# Redesigning a minibinder against a cation transporter

The target is a cation transporter from Anaerolineales, or possibly one domain of it.

Target sequence: MVDIVLNLESLQKPANATHLAQALKQVSGVTAVHIDPITLQTAVAYDPQKADTFTLVTAAQDNDYRVLTESVTLFVGGMSCASCAFHVETALTDVPGVVAADVDLQTGETAVTITDNEIGLNTLFEAIEEAGYYPSGLVFHQTIIDR

Starting binder: STRRLVMWRRPEGEFLPLVPEDEPPQPPPPGAPPPVLSPEELDLAMDAVEQSRIPFPEILDAMERQIRRLLEEGKISEEEARERLERIERMRRR

Modelled complex:
């Protein structure tokens, strides 16, 4: 069993929280859903053999709940082919709270989309290392408003 | 327009400071001392991390080490260091 927390942009009223919880409970492998009445964060317990973060986010968004995500780019070495990229992407998406991972084989850059703000960078790097590849750093992109 | 800030990780697992990147990113040579940010570069890095909705604790830890290093080298005052450390703490709590 694995737990994640989905961060939603807003829940506007109690009826919406009940509707979201029911929608998530219908996902195969979900065993419990709890919405914190103060923070409105949505904790989901599920069987990782049957669901993952992408499945849960998709279910919430299909029911018109906006899930907050962030993207970070990792530098990964040792990838030479499409099956290498797939292994890295899968290792990353197996981390609870990772929604998606997209490898660029030409640059070694991997865009990782995350919803759970408790994920540590060491967790992501360890997943890549366990898959047999070499994580070496990350980049943030900062938006600057130009004139 | 976007700006890139890069953080390298040594093979032993140490995270180096988040630095502005102006050229193709390359890791520092093995054994090189950690880069030292100016106070202005540190503030840019802090702005970028604060703009992120999901800050990584390892980045905040590396930035805290840089603040303390600038204080030890006399590049910022104790009050300036305290203000920046309080900002890091606010980021940890959100």
């Amino acid at each position: 069993m694995v737990d994640i927390v989905l961060n939603l942009e807003s829940l506007q009223k109690p009826a919406n929280a009940t509707h979201l919880a029911q929608a998530l409970k219908q996902v195969s492998g979900v065993t419990a859903v709890h919405i914190d009445p103060i923070t409105l964060q949505t904790a989901v317990a599920y069987d990782p053999q049957k669901a993952d973060t992408f499945t849960l986010v998709t279910a919430a968004q299909d029911n018109d709940y906006r899930v907050l995500t962030e993207s970070v780019t990792l530098f990964v070495g040792g990838m030479s082919c499409a099956s290498c990229a797939f292994h890295v992407e899968t290792a990353l998406t197996d981390v609870p709270g990772v929604v998606a991972a997209d490898v660029d084989l030409q640059t070694g850059e991997t865009a990782v989309t995350i919803t759970d703000n408790e994920i540590g960078l060491n967790t992501l790097f360890e997943a890549i290392e366990e898959a047999g590849y070499y994580p070496s750093g990350l980049v943030f992109h900062q938006t600057i408003i130009d004139r | 327009s976007t700006r890139r800030l890069v953080m390298w990780r040594r093979p032993e697992g140490e995270f180096l400071p988040l630095v502005p990147e102006d050229e193709p990113p390359q890791p520092p040579p093995p054994g090189a001392p950690p880069p030292v940010l100016s106070p202005e570069e540190l503030d840019l890095a802090m702005d970028a991390v604060e703009q992120s909705r999901i800050p990584f604790p390892e980045i905040l830890d590396a930035m805290e080490r840089q603040i303390r290093r600038l204080l030890e080298e006399g590049k910022i005052s104790e009050e300036e260091a305290r203000e920046r450390l309080e900002r890091i703490e606010r980021m940890r709590r959100r």

Every structure and every change in binding here is a computational prediction, not an experimental observation.

## Round 1: M7P, W8Y, R53K, I54S

We begin with M7P, W8Y, R53K and I54S, and predicted binding is greatly reduced. The binder's Met7 makes a backbone hydrogen bond with target Leu138; proline, which has no amide hydrogen, loses it. The pose shifts, and binder position 8 moves from target Phe75 to Leu121 and Phe125, while 53 and 54 give up packing. Broken strand pairing is one plausible cause. The starting design remains the incumbent.

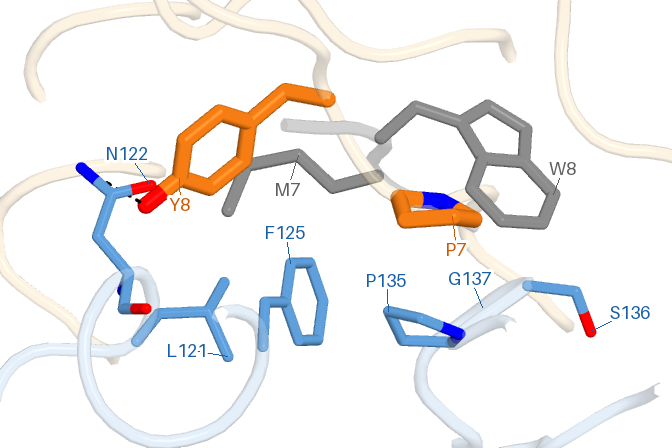
W8Y and M7P near target Leu121, Phe125 and Ser136, with the old binder overlaid on the new pose, old side chains gray, new ones orange and target residues blue. In every panel, a dashed line is a polar contact in that particular model; the text follows the consensus of the predictions, so the two can differ.

## Round 2: E14Y, F56Y

With E14Y and F56Y, predicted binding is improved, and both are kept. Binder position 14 has no stable contact either way; 56 keeps target Leu121 and trades Val72 and Ile114 for Leu138. The pose also moves, switching binder Arg3's backbone partner from target Gln142 to Ile144. We cannot credit either replacement alone.

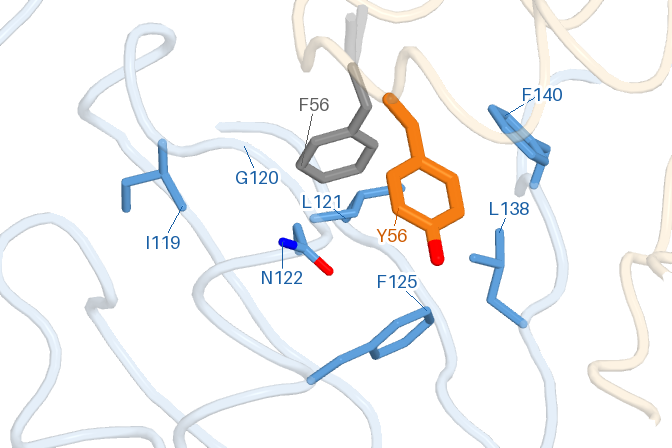
F56Y beside target Leu121, Leu138 and Phe140.

## Round 3: R3L, Y56E

The pair R3L and Y56E is inferior by the score, so the incumbent stands. Binder position 3 keeps its backbone bond but loses a salt bridge to target Asp146. At binder 56, glutamate leaves target Leu121 and Leu138 for Phe140, and a charge in such nonpolar surroundings may be costly.

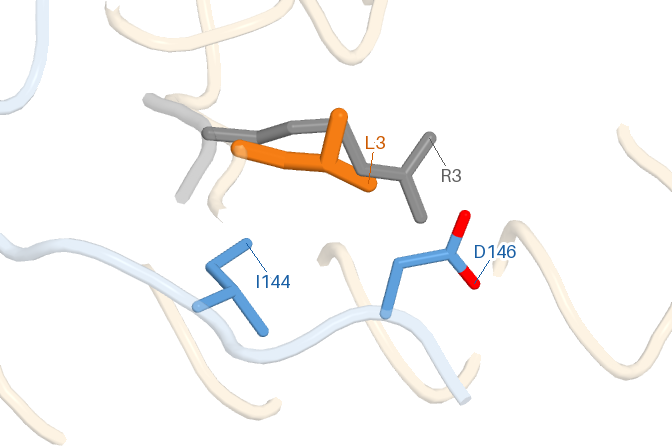
R3L beside target Ile144 and Asp146.

## Round 4: A48L, I54V, E58R

A48L, I54V and E58R sharply reduce predicted binding and are dropped. The binder's Leu48 adds contact with target Gln142, and its Arg58 hydrogen-bonds to target Asn122. But its shorter Val54 only grazes target Glu70 and Ile114, where isoleucine nestles. Lost packing may outweigh the gains.

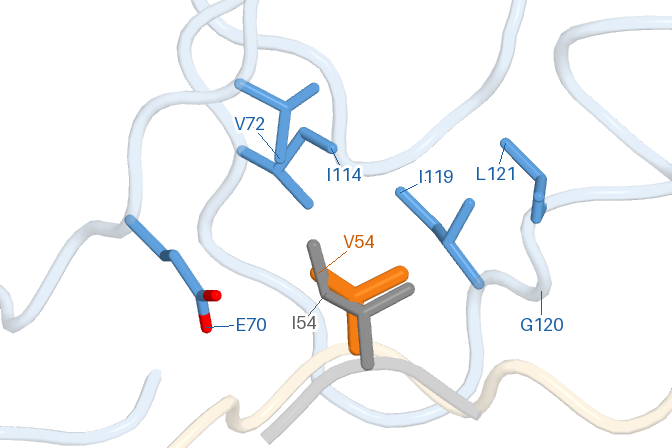
I54V among target Glu70, Ile114 and Ile119.

## Round 5: E40D, Y56L, I59S

Next come E40D, Y56L and I59S; predicted binding is reduced, and we keep none. Binder position 40 has no lasting target contact. The binder's Leu56 exchanges target Leu138 for Phe140, while its small, polar Ser59 lets go of Phe140, which may leave this hydrophobic patch less well covered.

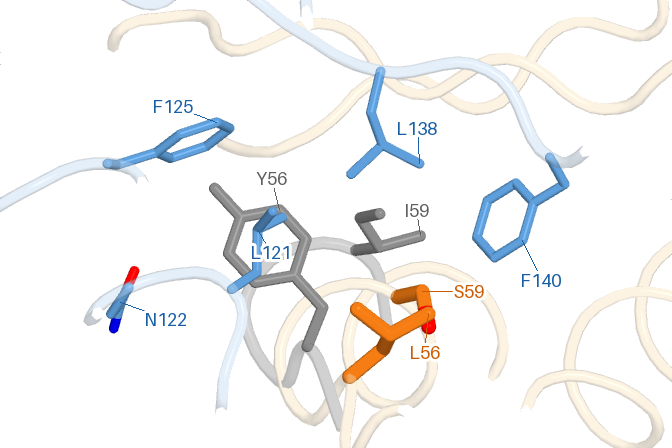
Y56L and I59S near target Leu121, Leu138 and Phe140.

## Round 6: L44R, Q51K, S52L

L44R, Q51K and S52L are together superior by the score, giving a new incumbent. Binder position 52 trades a hydrogen bond with target Glu70 for packing against Glu70 and Phe140, a natural partner for leucine. The binder's Lys51 makes a backbone hydrogen bond to target Gln142 and meets Ile144, which binder position 44 releases. The added nonpolar contact may help, though it is not tested alone.

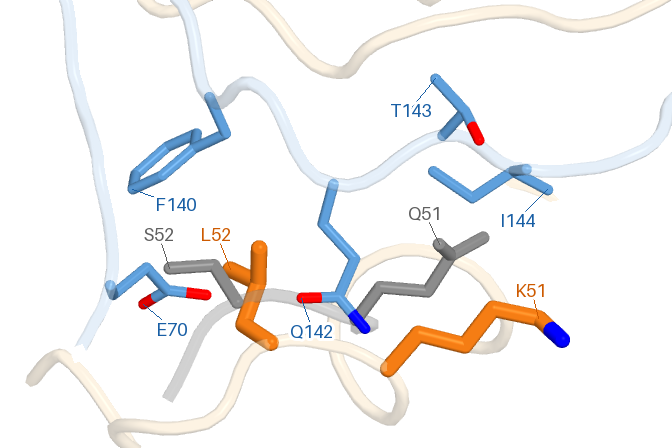
S52L and Q51K with target Glu70, Phe140, Gln142 and Ile144.

## Round 7: R44G

R44G alone reduces predicted binding, so arginine stays. The binder's Arg44 only brushes target Asp146, so direct contact explains little. Glycine may loosen this helix, which could explain why binder loop residues 53 to 55 lose contacts with target Thr69, Thr115 and Asn117.

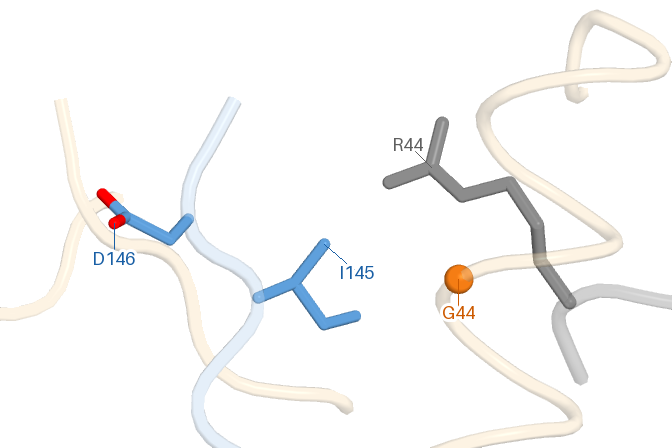
R44G near target Ile145 and Asp146.

## Round 8: R4F

The replacement R4F is far inferior by the score and is discarded. The ring keeps target Val139 and exchanges Thr143 for His141. Meanwhile, binder Ser1 and Arg3 lose their backbone bonds to target Asp146 and Ile144, suggesting that the end of the strand comes unpaired.

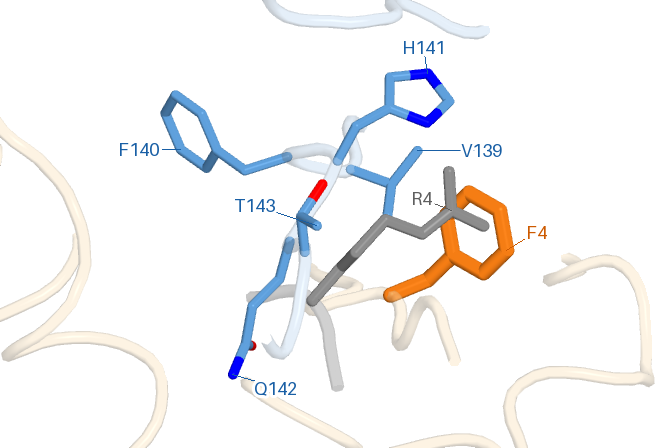
R4F along target Val139, His141 and Thr143.

## Round 9: R4Q, M7R

Under R4Q and M7R, predicted binding is greatly reduced, and the incumbent holds. No reliable binding arrangement emerges, so we can reason only from the old contacts. The binder's Met7 lies among target Leu121, Phe125 and Leu138, probably an unwelcoming place for a charge.

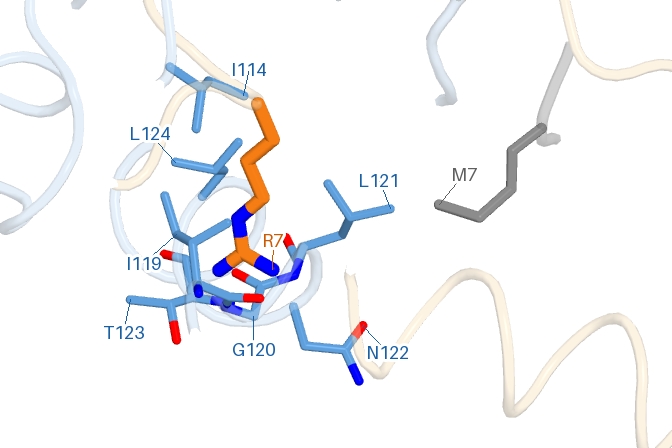
M7R overlaid on the earlier pose, near target Ile119, Leu121 and Leu124.

## Round 10: L5Q, M7L, R9M, E58R

L5Q, M7L, R9M and E58R give a design far inferior by the score, which we set aside. Again its placement is uncertain. In the incumbent, binder Leu5 rests against target Phe140, and binder Arg9 forms a salt bridge with target Glu129. Making one polar and the other neutral could hurt, but the four effects cannot be separated.

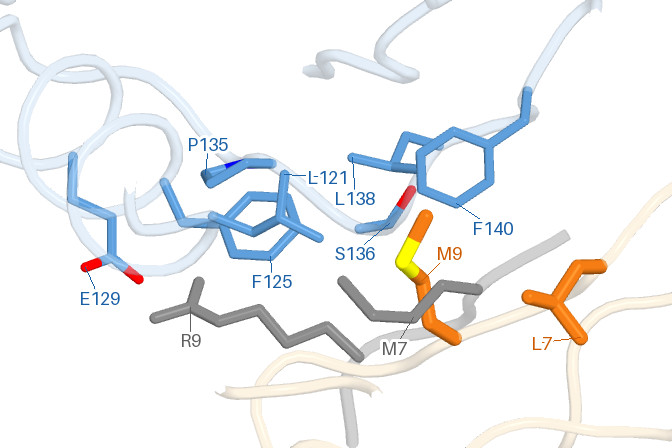
R9M and M7L overlaid on the earlier pose, near target Phe125, Glu129 and Leu138.

## Round 11: T2V, Y56L

Predicted binding is much reduced by T2V with Y56L, and neither is retained. The binder's Val2 settles against target Thr143. Its Tyr56 hydrogen-bonds to target Glu70 and touches Ile119, Leu121 and Phe140, whereas leucine keeps only Leu121. Both designs with Y56L fare worse, hinting that the ring and hydroxyl matter.

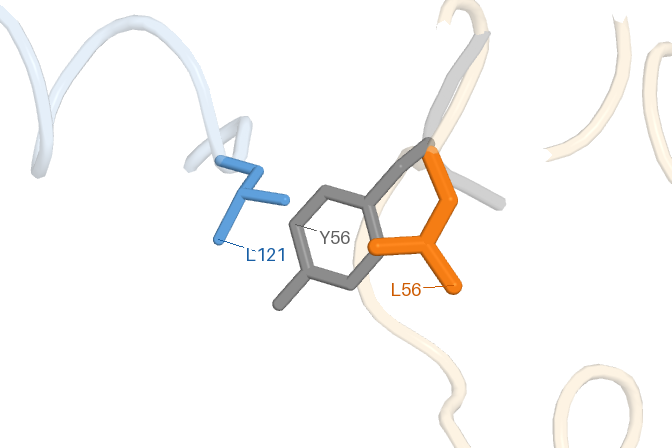
Y56L beside target Leu121, with the old binder overlaid on the new pose.

## Round 12: R3L

Now R3L comes alone; it improves predicted binding and joins the incumbent. Binder position 3 gives up its salt bridge with target Asp146, moves its backbone bond from Ile144 to Ile145, and leans against Arg147. That salt bridge looks dispensable, which casts suspicion on Y56E in round 3, although the surrounding design differs.

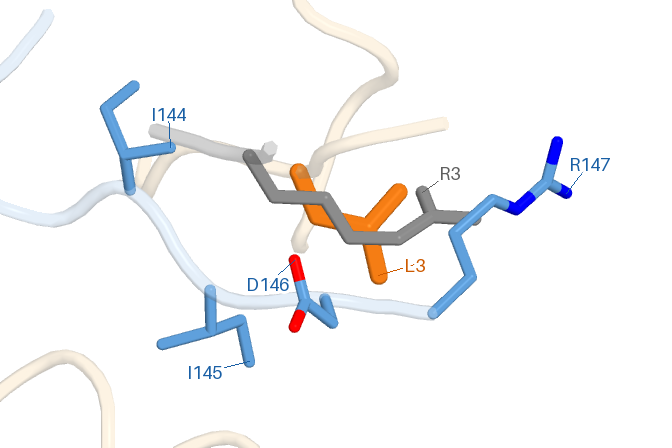
R3L alongside target Ile144 through Arg147.

## Round 13: M7T, R9M, L52I

The combination M7T, R9M and L52I is far inferior by the score and goes no further. Binder positions 7 and 9 keep their backbone bonds, but threonine no longer reaches target Leu121 or Phe125, and methionine cannot form the Glu129 salt bridge. Binder position 52 also loses target Glu70. Backbone pairing alone seems insufficient.

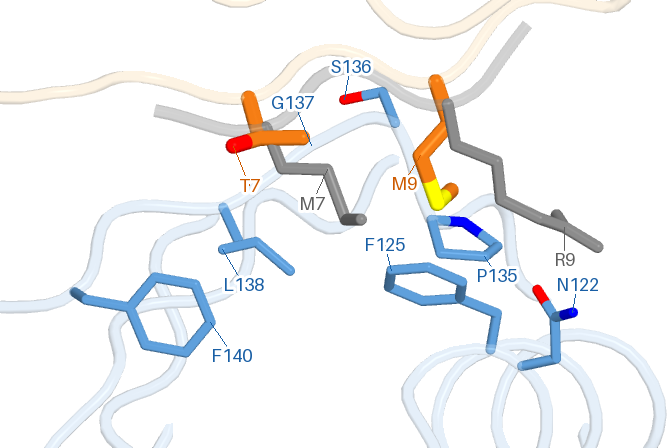
R9M and M7T facing target Phe125, Ser136 and Leu138.

## Round 14: Y14F

With Y14F, predicted binding is reduced, so tyrosine remains. Removing the hydroxyl from this residue on the binder's second strand removes its hydrogen bond to target Asn122. New ring contact with target Phe125 apparently does not compensate.

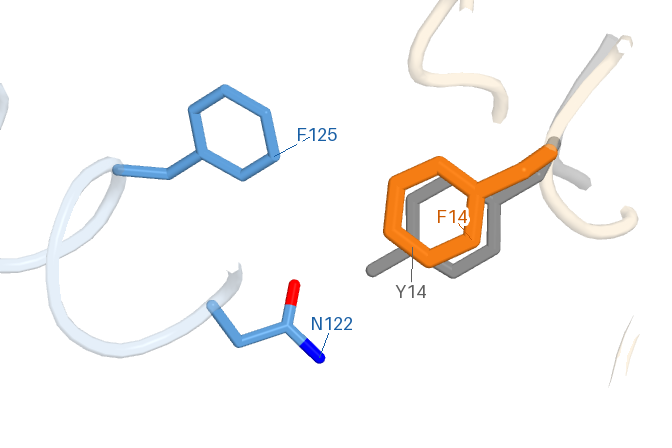
Y14F near target Asn122 and Phe125.

## Round 15: R9L

R9L greatly reduces predicted binding and is rejected. Leucine at binder position 9 preserves contact with target Phe125 and the backbone bond to Ser136, but loses the Glu129 salt bridge. A few contacts elsewhere disappear too, yet this single replacement is good reason to think the charge pair matters.

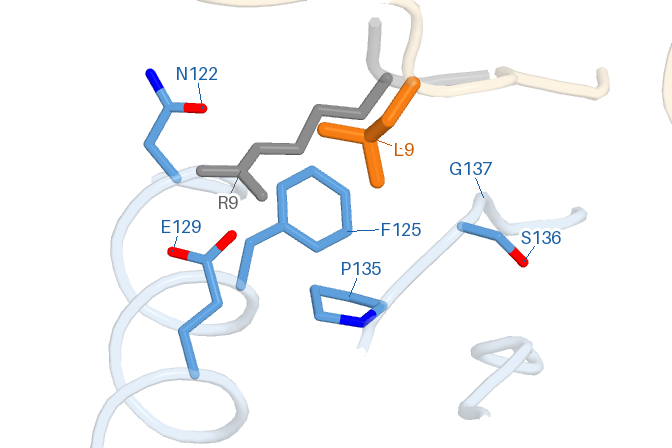
R9L with target Phe125, Glu129 and Ser136.

## Round 16: M7Y

By the score, M7Y is inferior, and methionine stays. Tyrosine retains target Phe125 and Leu138 but misses Leu121, and binder Tyr14 loses its bond to target Asn122. A flexible chain may fit this patch better than a rigid ring.

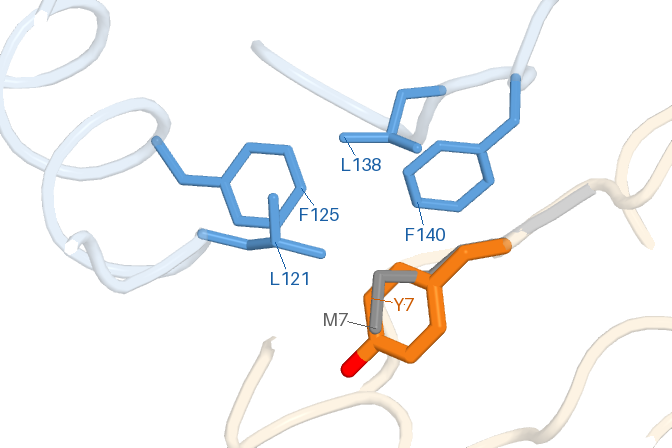
M7Y among target Leu121, Phe125 and Leu138.

## Round 17: K51T, I54F, P57A, I59V

With K51T, I54F, P57A and I59V, predicted binding is improved, and all four carry forward. At binder loop position 54, isoleucine touches target Ile114 and Asn117; phenylalanine adds Leu68, Thr69, Glu70, Thr115 and Asp116. The binder's Thr51 engages target Gln142, its Val59 keeps target Phe140, and its Ala57 makes no stable contact. The ring's broad reach is an attractive explanation, though unproven.

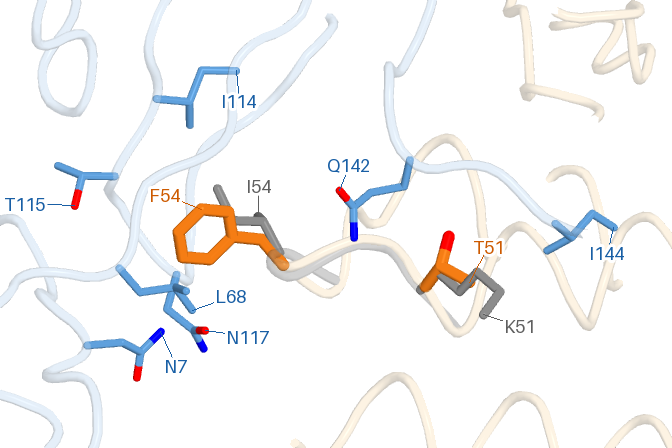
I54F and K51T with target Leu68, Ile114, Asn117 and Gln142.

## Round 18: L3I, R9E

L3I with R9E is far inferior by the score, leaving the incumbent in place. Binder position 3 loses its backbone bond, which in this incumbent goes to target Ile144. Binder position 9 loses both its salt bridge and its backbone bond to target Ser136, plausibly because glutamate repels target Glu129.

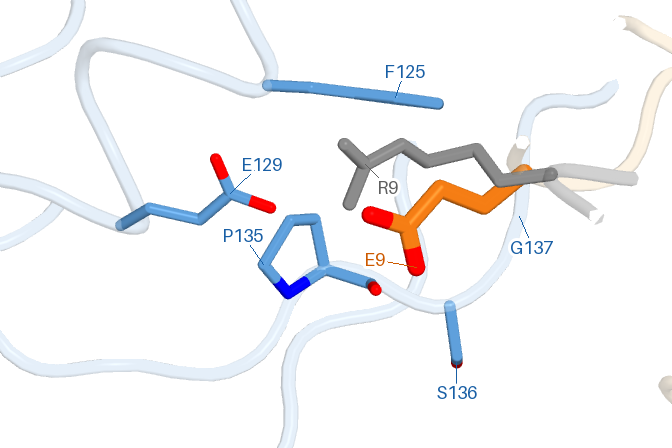
R9E near target Phe125, Glu129 and Ser136.

## The design with R3L, E14Y, L44R, Q51T, S52L, I54F, F56Y, P57A and I59V

The round 17 design is best overall, with predicted binding greatly improved over the start and a confidently modelled interface.

Final binder: STLRLVMWRRPEGYFLPLVPEDEPPQPPPPGAPPPVLSPEELDRAMDAVETLRFPYAEVLDAMERQIRRLLEEGKISEEEARERLERIERMRRR

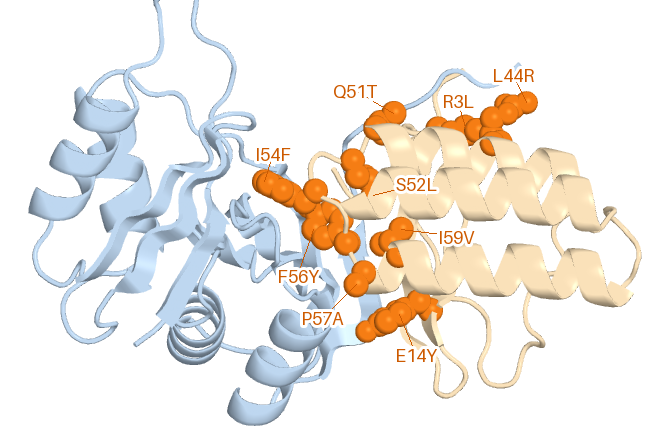
The whole final complex, with the target pale blue, the binder pale orange and side chains that differ from the start as orange spheres.

So what does this target want? The predictions favor a binder strand whose residues 3, 5, 7 and 9 pair through the backbone with target Ile144, Phe140, Leu138 and Ser136. Along it, they favor leucine at 3, flexible methionine at 7 against target Leu121, Phe125 and Leu138, and especially arginine at 9, opposite target Glu129. Nearby, binder Tyr14 offers its hydroxyl to target Asn122.

They also favor large nonpolar and aromatic side chains in the binder's loop: Leu52 against target Phe140, Phe54 spanning target Leu68 and Ile114, and Tyr56 bridging target Glu70 and Leu121. These preferences come from grouped replacements, so each is less certain.

The predictions argue against a neutral or acidic residue at binder position 9, phenylalanine at 4 or 14, tyrosine at 7, and glycine at 44. More tentatively, they warn against proline or charge at 7 and smaller side chains at 54 and 56.